# A minibinder for the helical face of FliJ

The binder covers a mostly helical surface of the flagellar protein FliJ from Sphingomonadaceae: a strip of leucines and methionine bordered by arginines, with a short loop at one end.

Target sequence: MKKILKSRQRILGMRETQLRIATGESAAARGSETNLEQRRDQLKALSVHMHKAGNDCREGRSLHAQLELVERLQRAGDQMETAIGQARQHTARMERQRIAAYQKREMADRLVGRAKTSVEAETDRKLSEQPRALPRRAMERSA

Starting binder, 94 residues: MAELLKALKELLEYIENNKDDVDEDDIKEYKELKAEAKEAAKEADTPEEKEIAEKAKEVVFQIKIALISIYLDRYQAGEDSPDGVLSKMQEIAA

In silico complex, binder last:
Amino acid sequence: MKKILKSRQRILGMRETQLRIATGESAAARGSETNLEQRRDQLKALSVHMHKAGNDCREGRSLHAQLELVERLQRAGDQMETAIGQARQHTARMERQRIAAYQKREMADRLVGRAKTSVEAETDRKLSEQPRALPRRAMERSA
Amino acid sequence: MAELLKALKELLEYIENNKDDVDEDDIKEYKELKAEAKEAAKEADTPEEKEIAEKAKEVVFQIKIALISIYLDRYQAGEDSPDGVLSKMQEIAA
Repeated sequence: MKKILKSRQRILGMRETQLRIATGESAAARGSETNLEQRRDQLKALSVHMHKAGNDCREGRSLHAQLELVERLQRAGDQMETAIGQARQHTARMERQRIAAYQKREMADRLVGRAKTSVEAETDRKLSEQPRALPRRAMERSA
Repeated sequence: MAELLKALKELLEYIENNKDDVDEDDIKEYKELKAEAKEAAKEADTPEEKEIAEKAKEVVFQIKIALISIYLDRYQAGEDSPDGVLSKMQEIAA
């Protein structure tokens, strides 16, 4: 087997591993982003619910406590926006790395294919140069 | 009716005085008493019964606020699983 084919097969294997890792990292980044967005939405939904829930019962102290909790819930949701923004940037970075790893694997795969074609062509030349060593199906058959 | 209002006031006092000990059992009791208060309000006929039903509704809302506030404190303190604590807050709100 030619040394170049073996070398390119080793590189393809390395690129396949790198692509698997980058794919997992991109999926994990998206999961983290989605989880943070869900927490923010839950906190904001609770704030809206507590604002509406007090409309039927009114004492001054209950109104103050209600509005204080509504604002606390809103602030807790708003405080998540920085972390969500950072998670979105991380997801975008991981996806760019996945795409780059995919492109490198595609190039390595093409180079393996070229090396296999070259080895097959060299093998075919060596067989046709053998003096009467092989029975041959030299004629092409039309079906 | 007056016994239900007393039970609600006692639960509120317990929650406010024992915030670190509040757990899923207190949420269950809140939900049971809330359902009973809702049924009692439907059956209230006299002005006195209607006044007591309104006071019970107000105490139910105070308990809801107290419970959600406790679990929000825990969420912000990082004491438990964030998703688990948020789930409890949603259960209390429902």

Binder helix 3 lies along the target's Met50, Leu69 and Arg72, while helix 4 covers its Arg39, Leu43 and Leu46. Every structure and outcome here is computed, with a model's assessment of the interface standing in for an assay. Each design is compared with its parent, the best binder so far, and all mutations are in the binder.

## Around the target's Arg72

What do K57L, S69A and L72V do to the starting binder?

Prediction: Affinity decreases. Position 57 loses a faint contact with the target's Asp56, and Ala69 cannot hydrogen bond to its Arg72 as serine does. Val72 still meets the target's Arg72 and Leu73, though with a shorter side chain. Any of these could contribute.

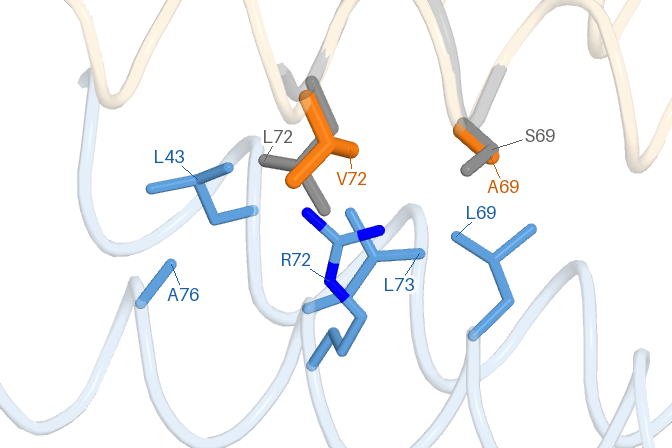
L72V and S69A beside target Leu69, Arg72 and Leu73, with old side chains gray, new ones orange and target residues blue. The close-ups each come from a single predicted structure, whose polar contacts are dashed; the description keeps to bonds found in a majority of the models.

How does the binder respond to L72E with D73W?

Prediction: Binding is far weaker, and the model cannot place the binder reliably. In the parent, Leu72 rests against the target's Arg72 and Leu73, and Asp73 forms a salt bridge to that arginine. Putting charge at the nonpolar contact while removing it from the salt bridge plausibly spoils both.

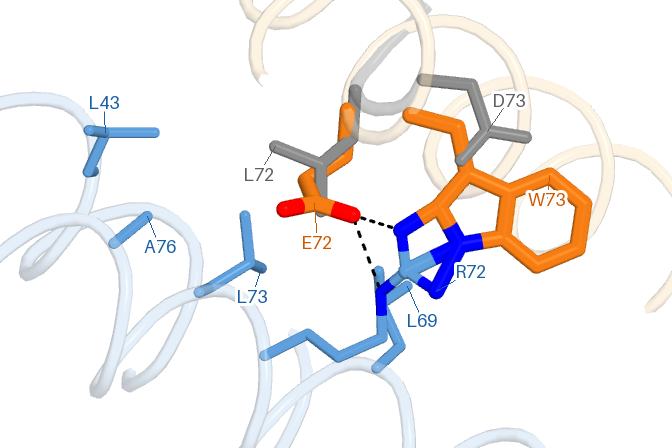
L72E and D73W near target Arg72 and Leu73.

What about I65M and D73Q?

Prediction: The rank is about the same. Met65 keeps isoleucine's contacts with the target's Ala65, Gln66 and Leu69 and adds Ser62. Neutral Gln73 only grazes the target's Arg72, which also loses its hydrogen bond from binder Gln76. Extra packing may offset the polar losses.

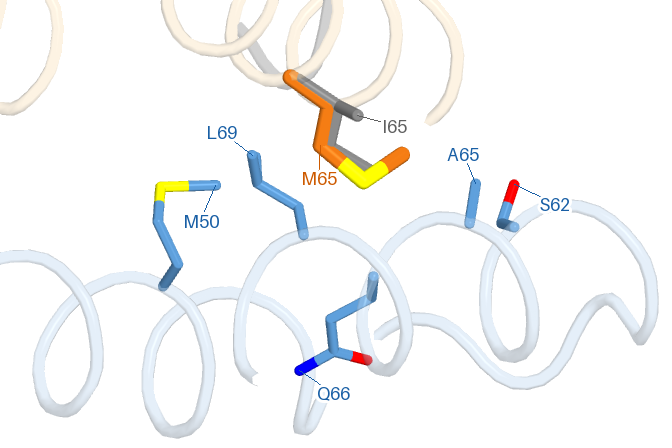
I65M among target Ser62, Ala65, Gln66 and Leu69.

Where do L72A and L86M leave us?

Prediction: This design ranks far worse, with no dependable binding arrangement. Alanine removes most of the side chain that meets the target's Arg72 and Leu73. Flexible methionine replaces the leucine lying on its Arg39 and Leu43, so packing may suffer on both helices.

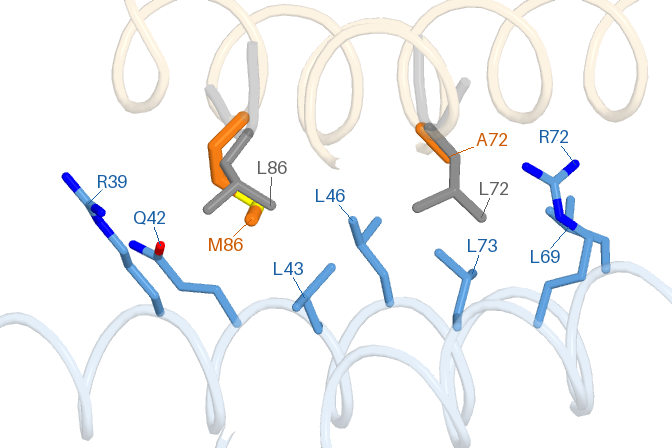
L86M and L72A with target Arg39, Leu43, Arg72 and Leu73.

## Helix 4 and the adjoining contacts

Suppose we combine Q62G, D83N and A93S?

Prediction: Affinity is lower. Gly62 gives up hydrogen bonds to the target's Glu59 and Ser62, and glycine tends to loosen helices. Asn83 keeps the bond to the target's Asn35 but trades a salt bridge with Arg39 for a hydrogen bond. Ser93 retains the backbone bond to target His49, while contact with target Met50 passes from binder Lys64 to Ile65.

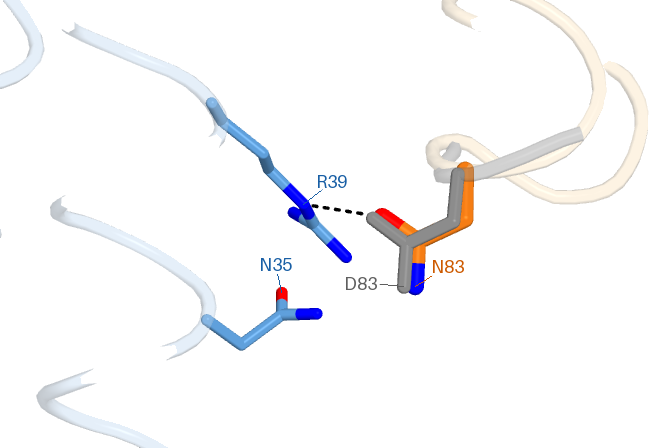
D83N beside target Asn35 and Arg39.

What follows from K64Q, D73E and L86N?

Prediction: Affinity drops sharply, and the binder's position becomes uncertain. Gln64 replaces a lysine touching the target's His49 and Met50, while Glu73 keeps the charge facing its Arg72. Polar Asn86 looks a poor match for the target's Leu43, though it is not tested alone.

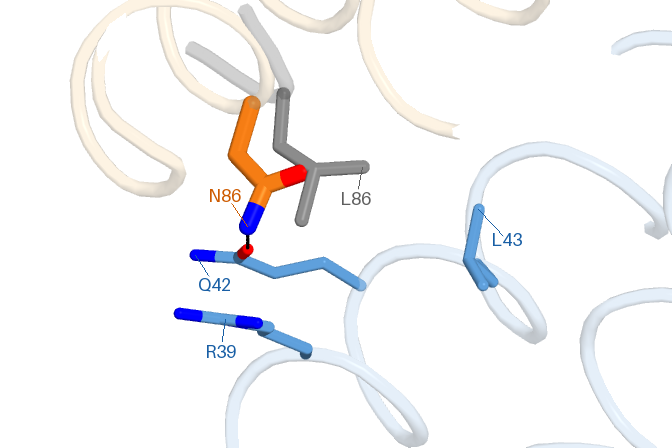
L86N near target Arg39, Gln42 and Leu43.

How do L72F, M89G and A93S fare?

Prediction: The design is far inferior by the score, and no trustworthy complex emerges. Phenylalanine may be too bulky for leucine's place on the target's Arg72 and Leu73. Gly89 removes the side chain covering target Leu46, and Ser93 adds a hydroxyl near target His49.

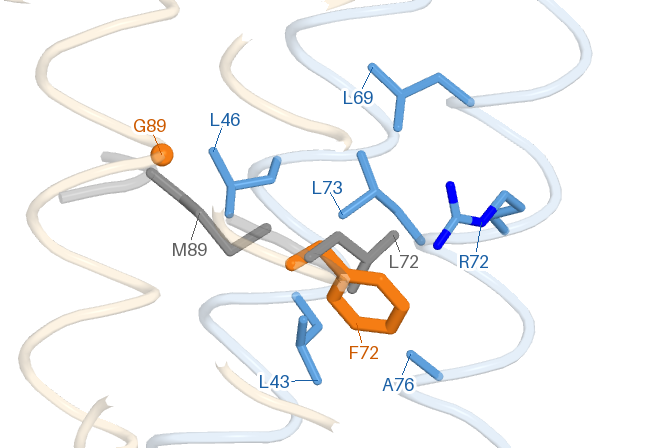
L72F and M89G, laid onto the parent's pose, near target Leu46, Arg72 and Leu73.

## From the central strip to the target's loop

What happens with E54K, I65S and A93M?

Prediction: Binding is weaker. Neither residue at 54 makes steady contact. Small, polar Ser65 abandons isoleucine's packing on the target's Ala65, Gln66 and Leu69, merely brushing Met50 and Leu69. Met93 swaps a backbone bond to target His49 for packing on Leu46, His49 and Met50. Binder Gln62 and Lys64 each lose a hydrogen bond, and Ile68 leaves target Met50, suggesting a disturbance along helix 3.

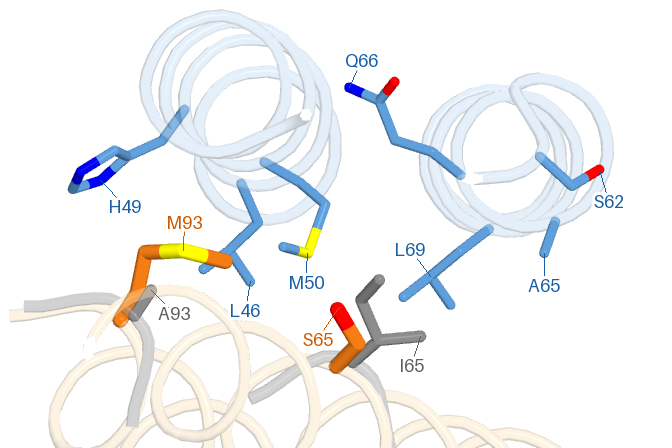
I65S and A93M with target Leu46, His49, Met50 and Leu69.

And if we make E58R, P82L and L86R?

Prediction: It ranks far worse, without a reliable pose. Arg58 could relieve repulsion from the target's Glu59. However, Leu82 replaces a proline resting on target Arg39, and Arg86 brings positive charge to that same arginine and to nonpolar Leu43, a likely mismatch.

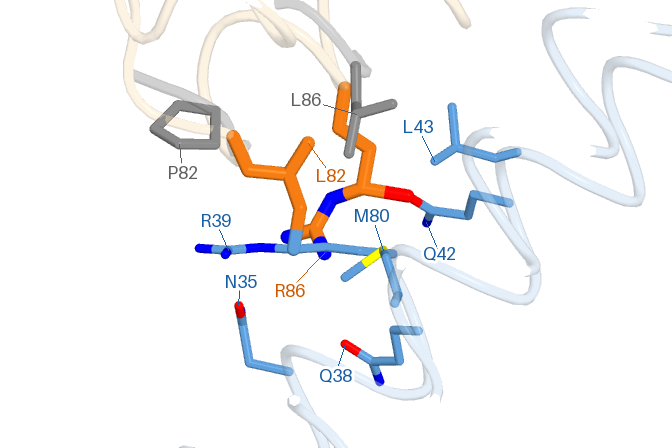
L86R and P82L around target Arg39, Gln42 and Leu43.

What comes of E58Q, S69L and A93M?

Prediction: Affinity is much lower, and the model settles on no convincing placement. Gln58 removes the like charge beside the target's Glu59. Leu69 replaces a small hydrogen-bonding partner of target Arg72, and Met93 adds bulk near target His49. Crowding is possible, but the cause is unresolved.

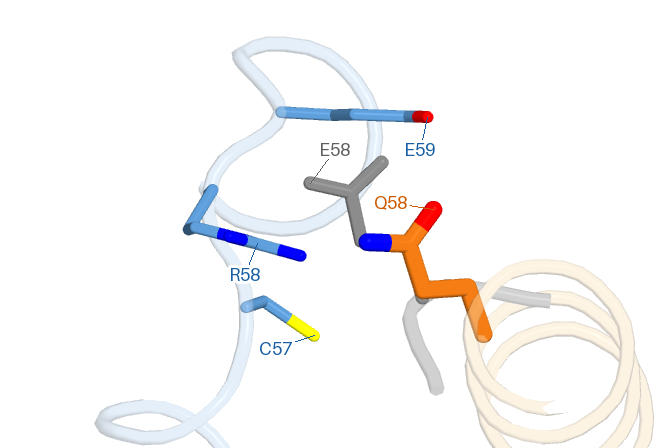
E58Q beside target Cys57, Arg58 and Glu59.

Does the pair K64A and S69A change anything?

Prediction: Affinity is essentially unchanged. Ala64 loses lysine's hydrogen bond to the target's His49 and its packing on Met50, and Ala69 loses the bond to target Arg72. These contacts seem dispensable, which shifts suspicion in the first design toward K57L or L72V.

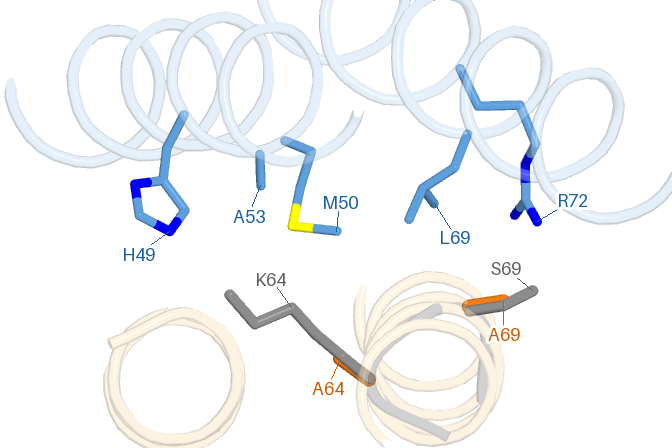
K64A and S69A near target His49, Met50 and Arg72.

## The Arg39 and Met50 patches

What is the effect of V85N with L86I?

Prediction: Affinity increases, and this design becomes the parent. Position 85 has no steady target contact before or after. Ile86 keeps leucine's packing on the target's Arg39 and Leu43 and adds Gln42. Its branched, nonpolar shape probably fits better, although V85N could also contribute.

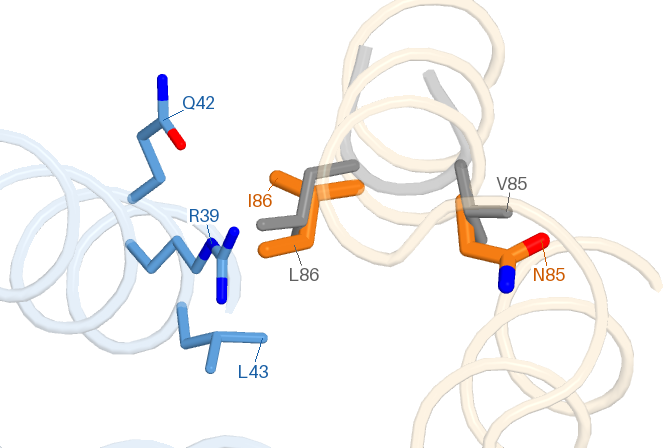
L86I and V85N beside target Arg39, Gln42 and Leu43.

With those two carried forward, what do D23T and F61M do?

Prediction: The design ranks level with its parent. Position 23, in a binder loop, stays off the interface. Phe61 spans the target's Met50, Ala53, Gly54, Cys57 and Gln66, whereas Met61 reaches only Ala53. The contacts do not explain why this costs so little.

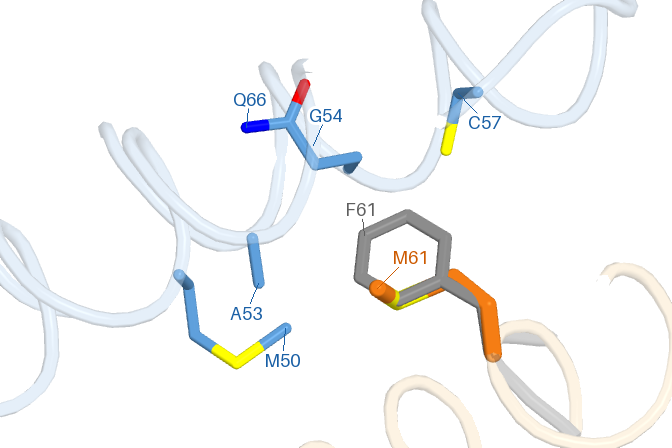
F61M with target Met50, Ala53, Gly54, Cys57 and Gln66.

## The rim of the interface

How do E16R, Q62R and Q76E compare?

Prediction: Binding is stronger, and all three mutations pass into the new parent. Position 16 makes no steady target contact either way. Arg62 loses glutamine's hydrogen bonds to the target's Glu59 and Ser62 and sits near the like-charged target Arg61. Glu76 turns a hydrogen bond with target Arg72 into a salt bridge, the most obvious candidate for the gain, though it is not isolated.

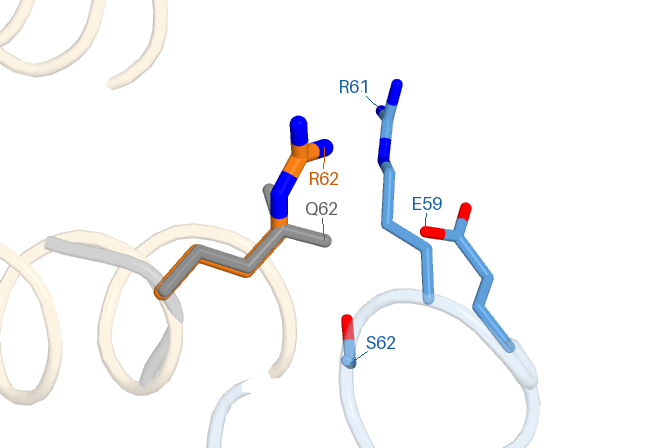
Q62R near target Glu59, Arg61 and Ser62.

What if we now introduce E54S and D73G?

Prediction: The result is inferior by the score. In this parent, Glu54 pairs with the target's Arg58 and Asp73 with its Arg72. Both salt bridges disappear, and glycine may also destabilize helix 3.

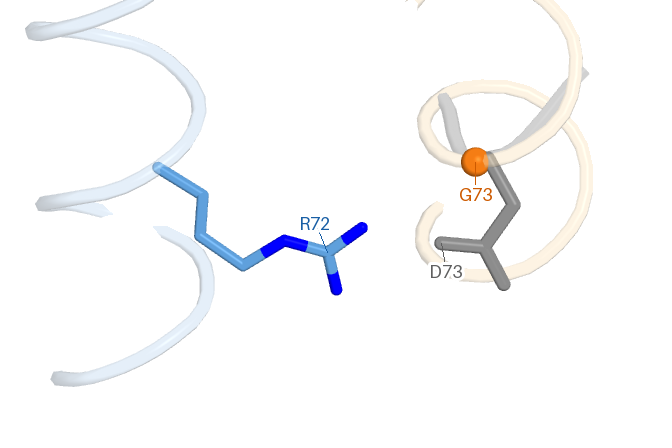
D73G beside target Arg72.

Where do F61Y and K64L take us?

Prediction: Affinity decreases. Tyr61 keeps most of phenylalanine's contacts but exchanges the target's Met50 for Ser62. Leu64 still touches target Met50 but cannot hydrogen bond to His49, and binder Ile68 loses Met50 too. Since alanine is tolerated at 64, altered packing seems a likelier cause than the missing bond.

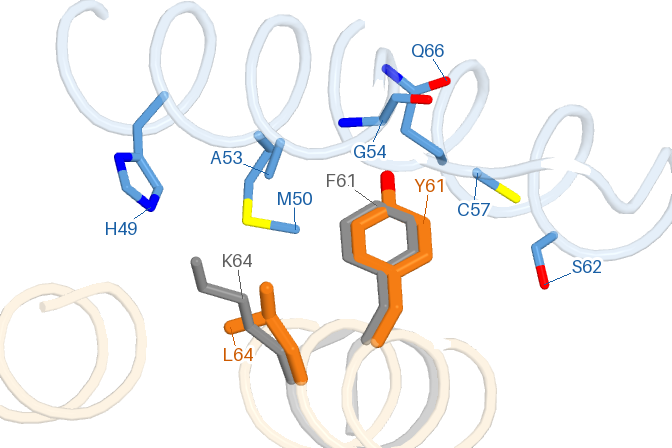
F61Y and K64L around target His49, Met50, Ala53 and Ser62.

What do we get from E54A and D83N?

Prediction: Affinity holds about steady. Ala54 drops the salt bridge to the target's Arg58, while Asn83 replaces the one to its Arg39 with a hydrogen bond. Neither charge appears essential, which points toward D73G in the E54S design and Q62G or A93S in the earlier D83N design.

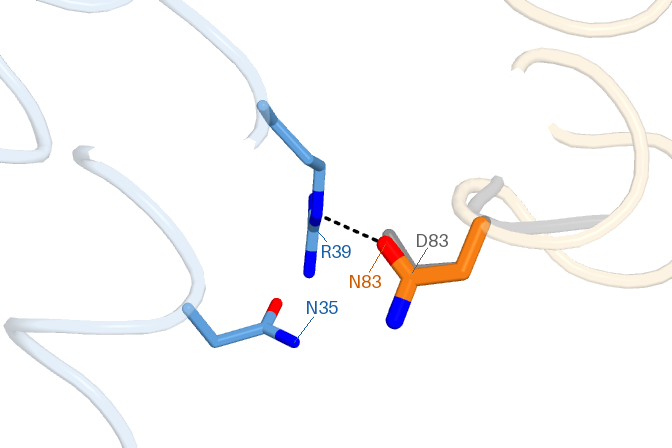
D83N with target Asn35 and Arg39.

How does Y75H with D83A turn out?

Prediction: It ranks worse. His75 scarcely reaches the target's Leu43, which tyrosine covers, and Ala83 loses the salt bridge to target Arg39 with no hydrogen bond in its place. Either loss could be responsible.

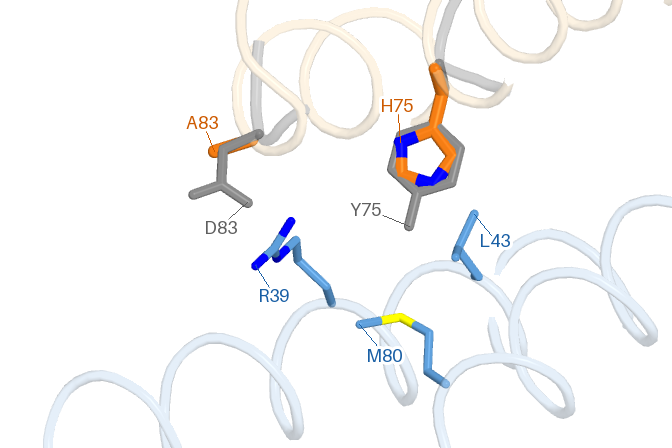
Y75H and D83A near target Arg39, Leu43 and Met80.

## What this surface favors

The best design carries E16R, Q62R, Q76E, V85N and L86I. It ranks far better than the start, and its predicted interface is confident.

Final binder: MAELLKALKELLEYIRNNKDDVDEDDIKEYKELKAEAKEAAKEADTPEEKEIAEKAKEVVFRIKIALISIYLDRYEAGEDSPDGNISKMQEIAA

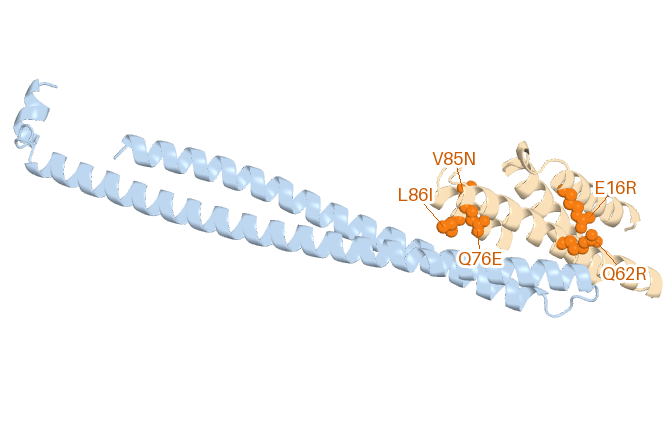
The final complex, with the target pale blue, the binder pale orange and side chains that differ from the start as orange spheres.

The predictions favor medium-sized nonpolar side chains along the target's central strip: binder Ile65 or methionine against Leu69, Leu72 against Arg72 and Leu73, and Ile86 against Arg39, Gln42 and Leu43. The binder's Phe61, Ile68, Tyr75 and Met89 complete this cover, with methionine tolerated at 61.

At the rim, they favor acidic binder residues at 73 and 76 facing the target's Arg72, and aspartate or asparagine at 83 facing its Arg39. Binder positions 54, 64 and 69 accept alanine.

Most mutations are tested in groups, so the cautions are provisional. The predictions argue against replacing binder Leu72, making 65 or 86 polar, adding bulk at 69 or 93, and putting glycine into the contacting helices.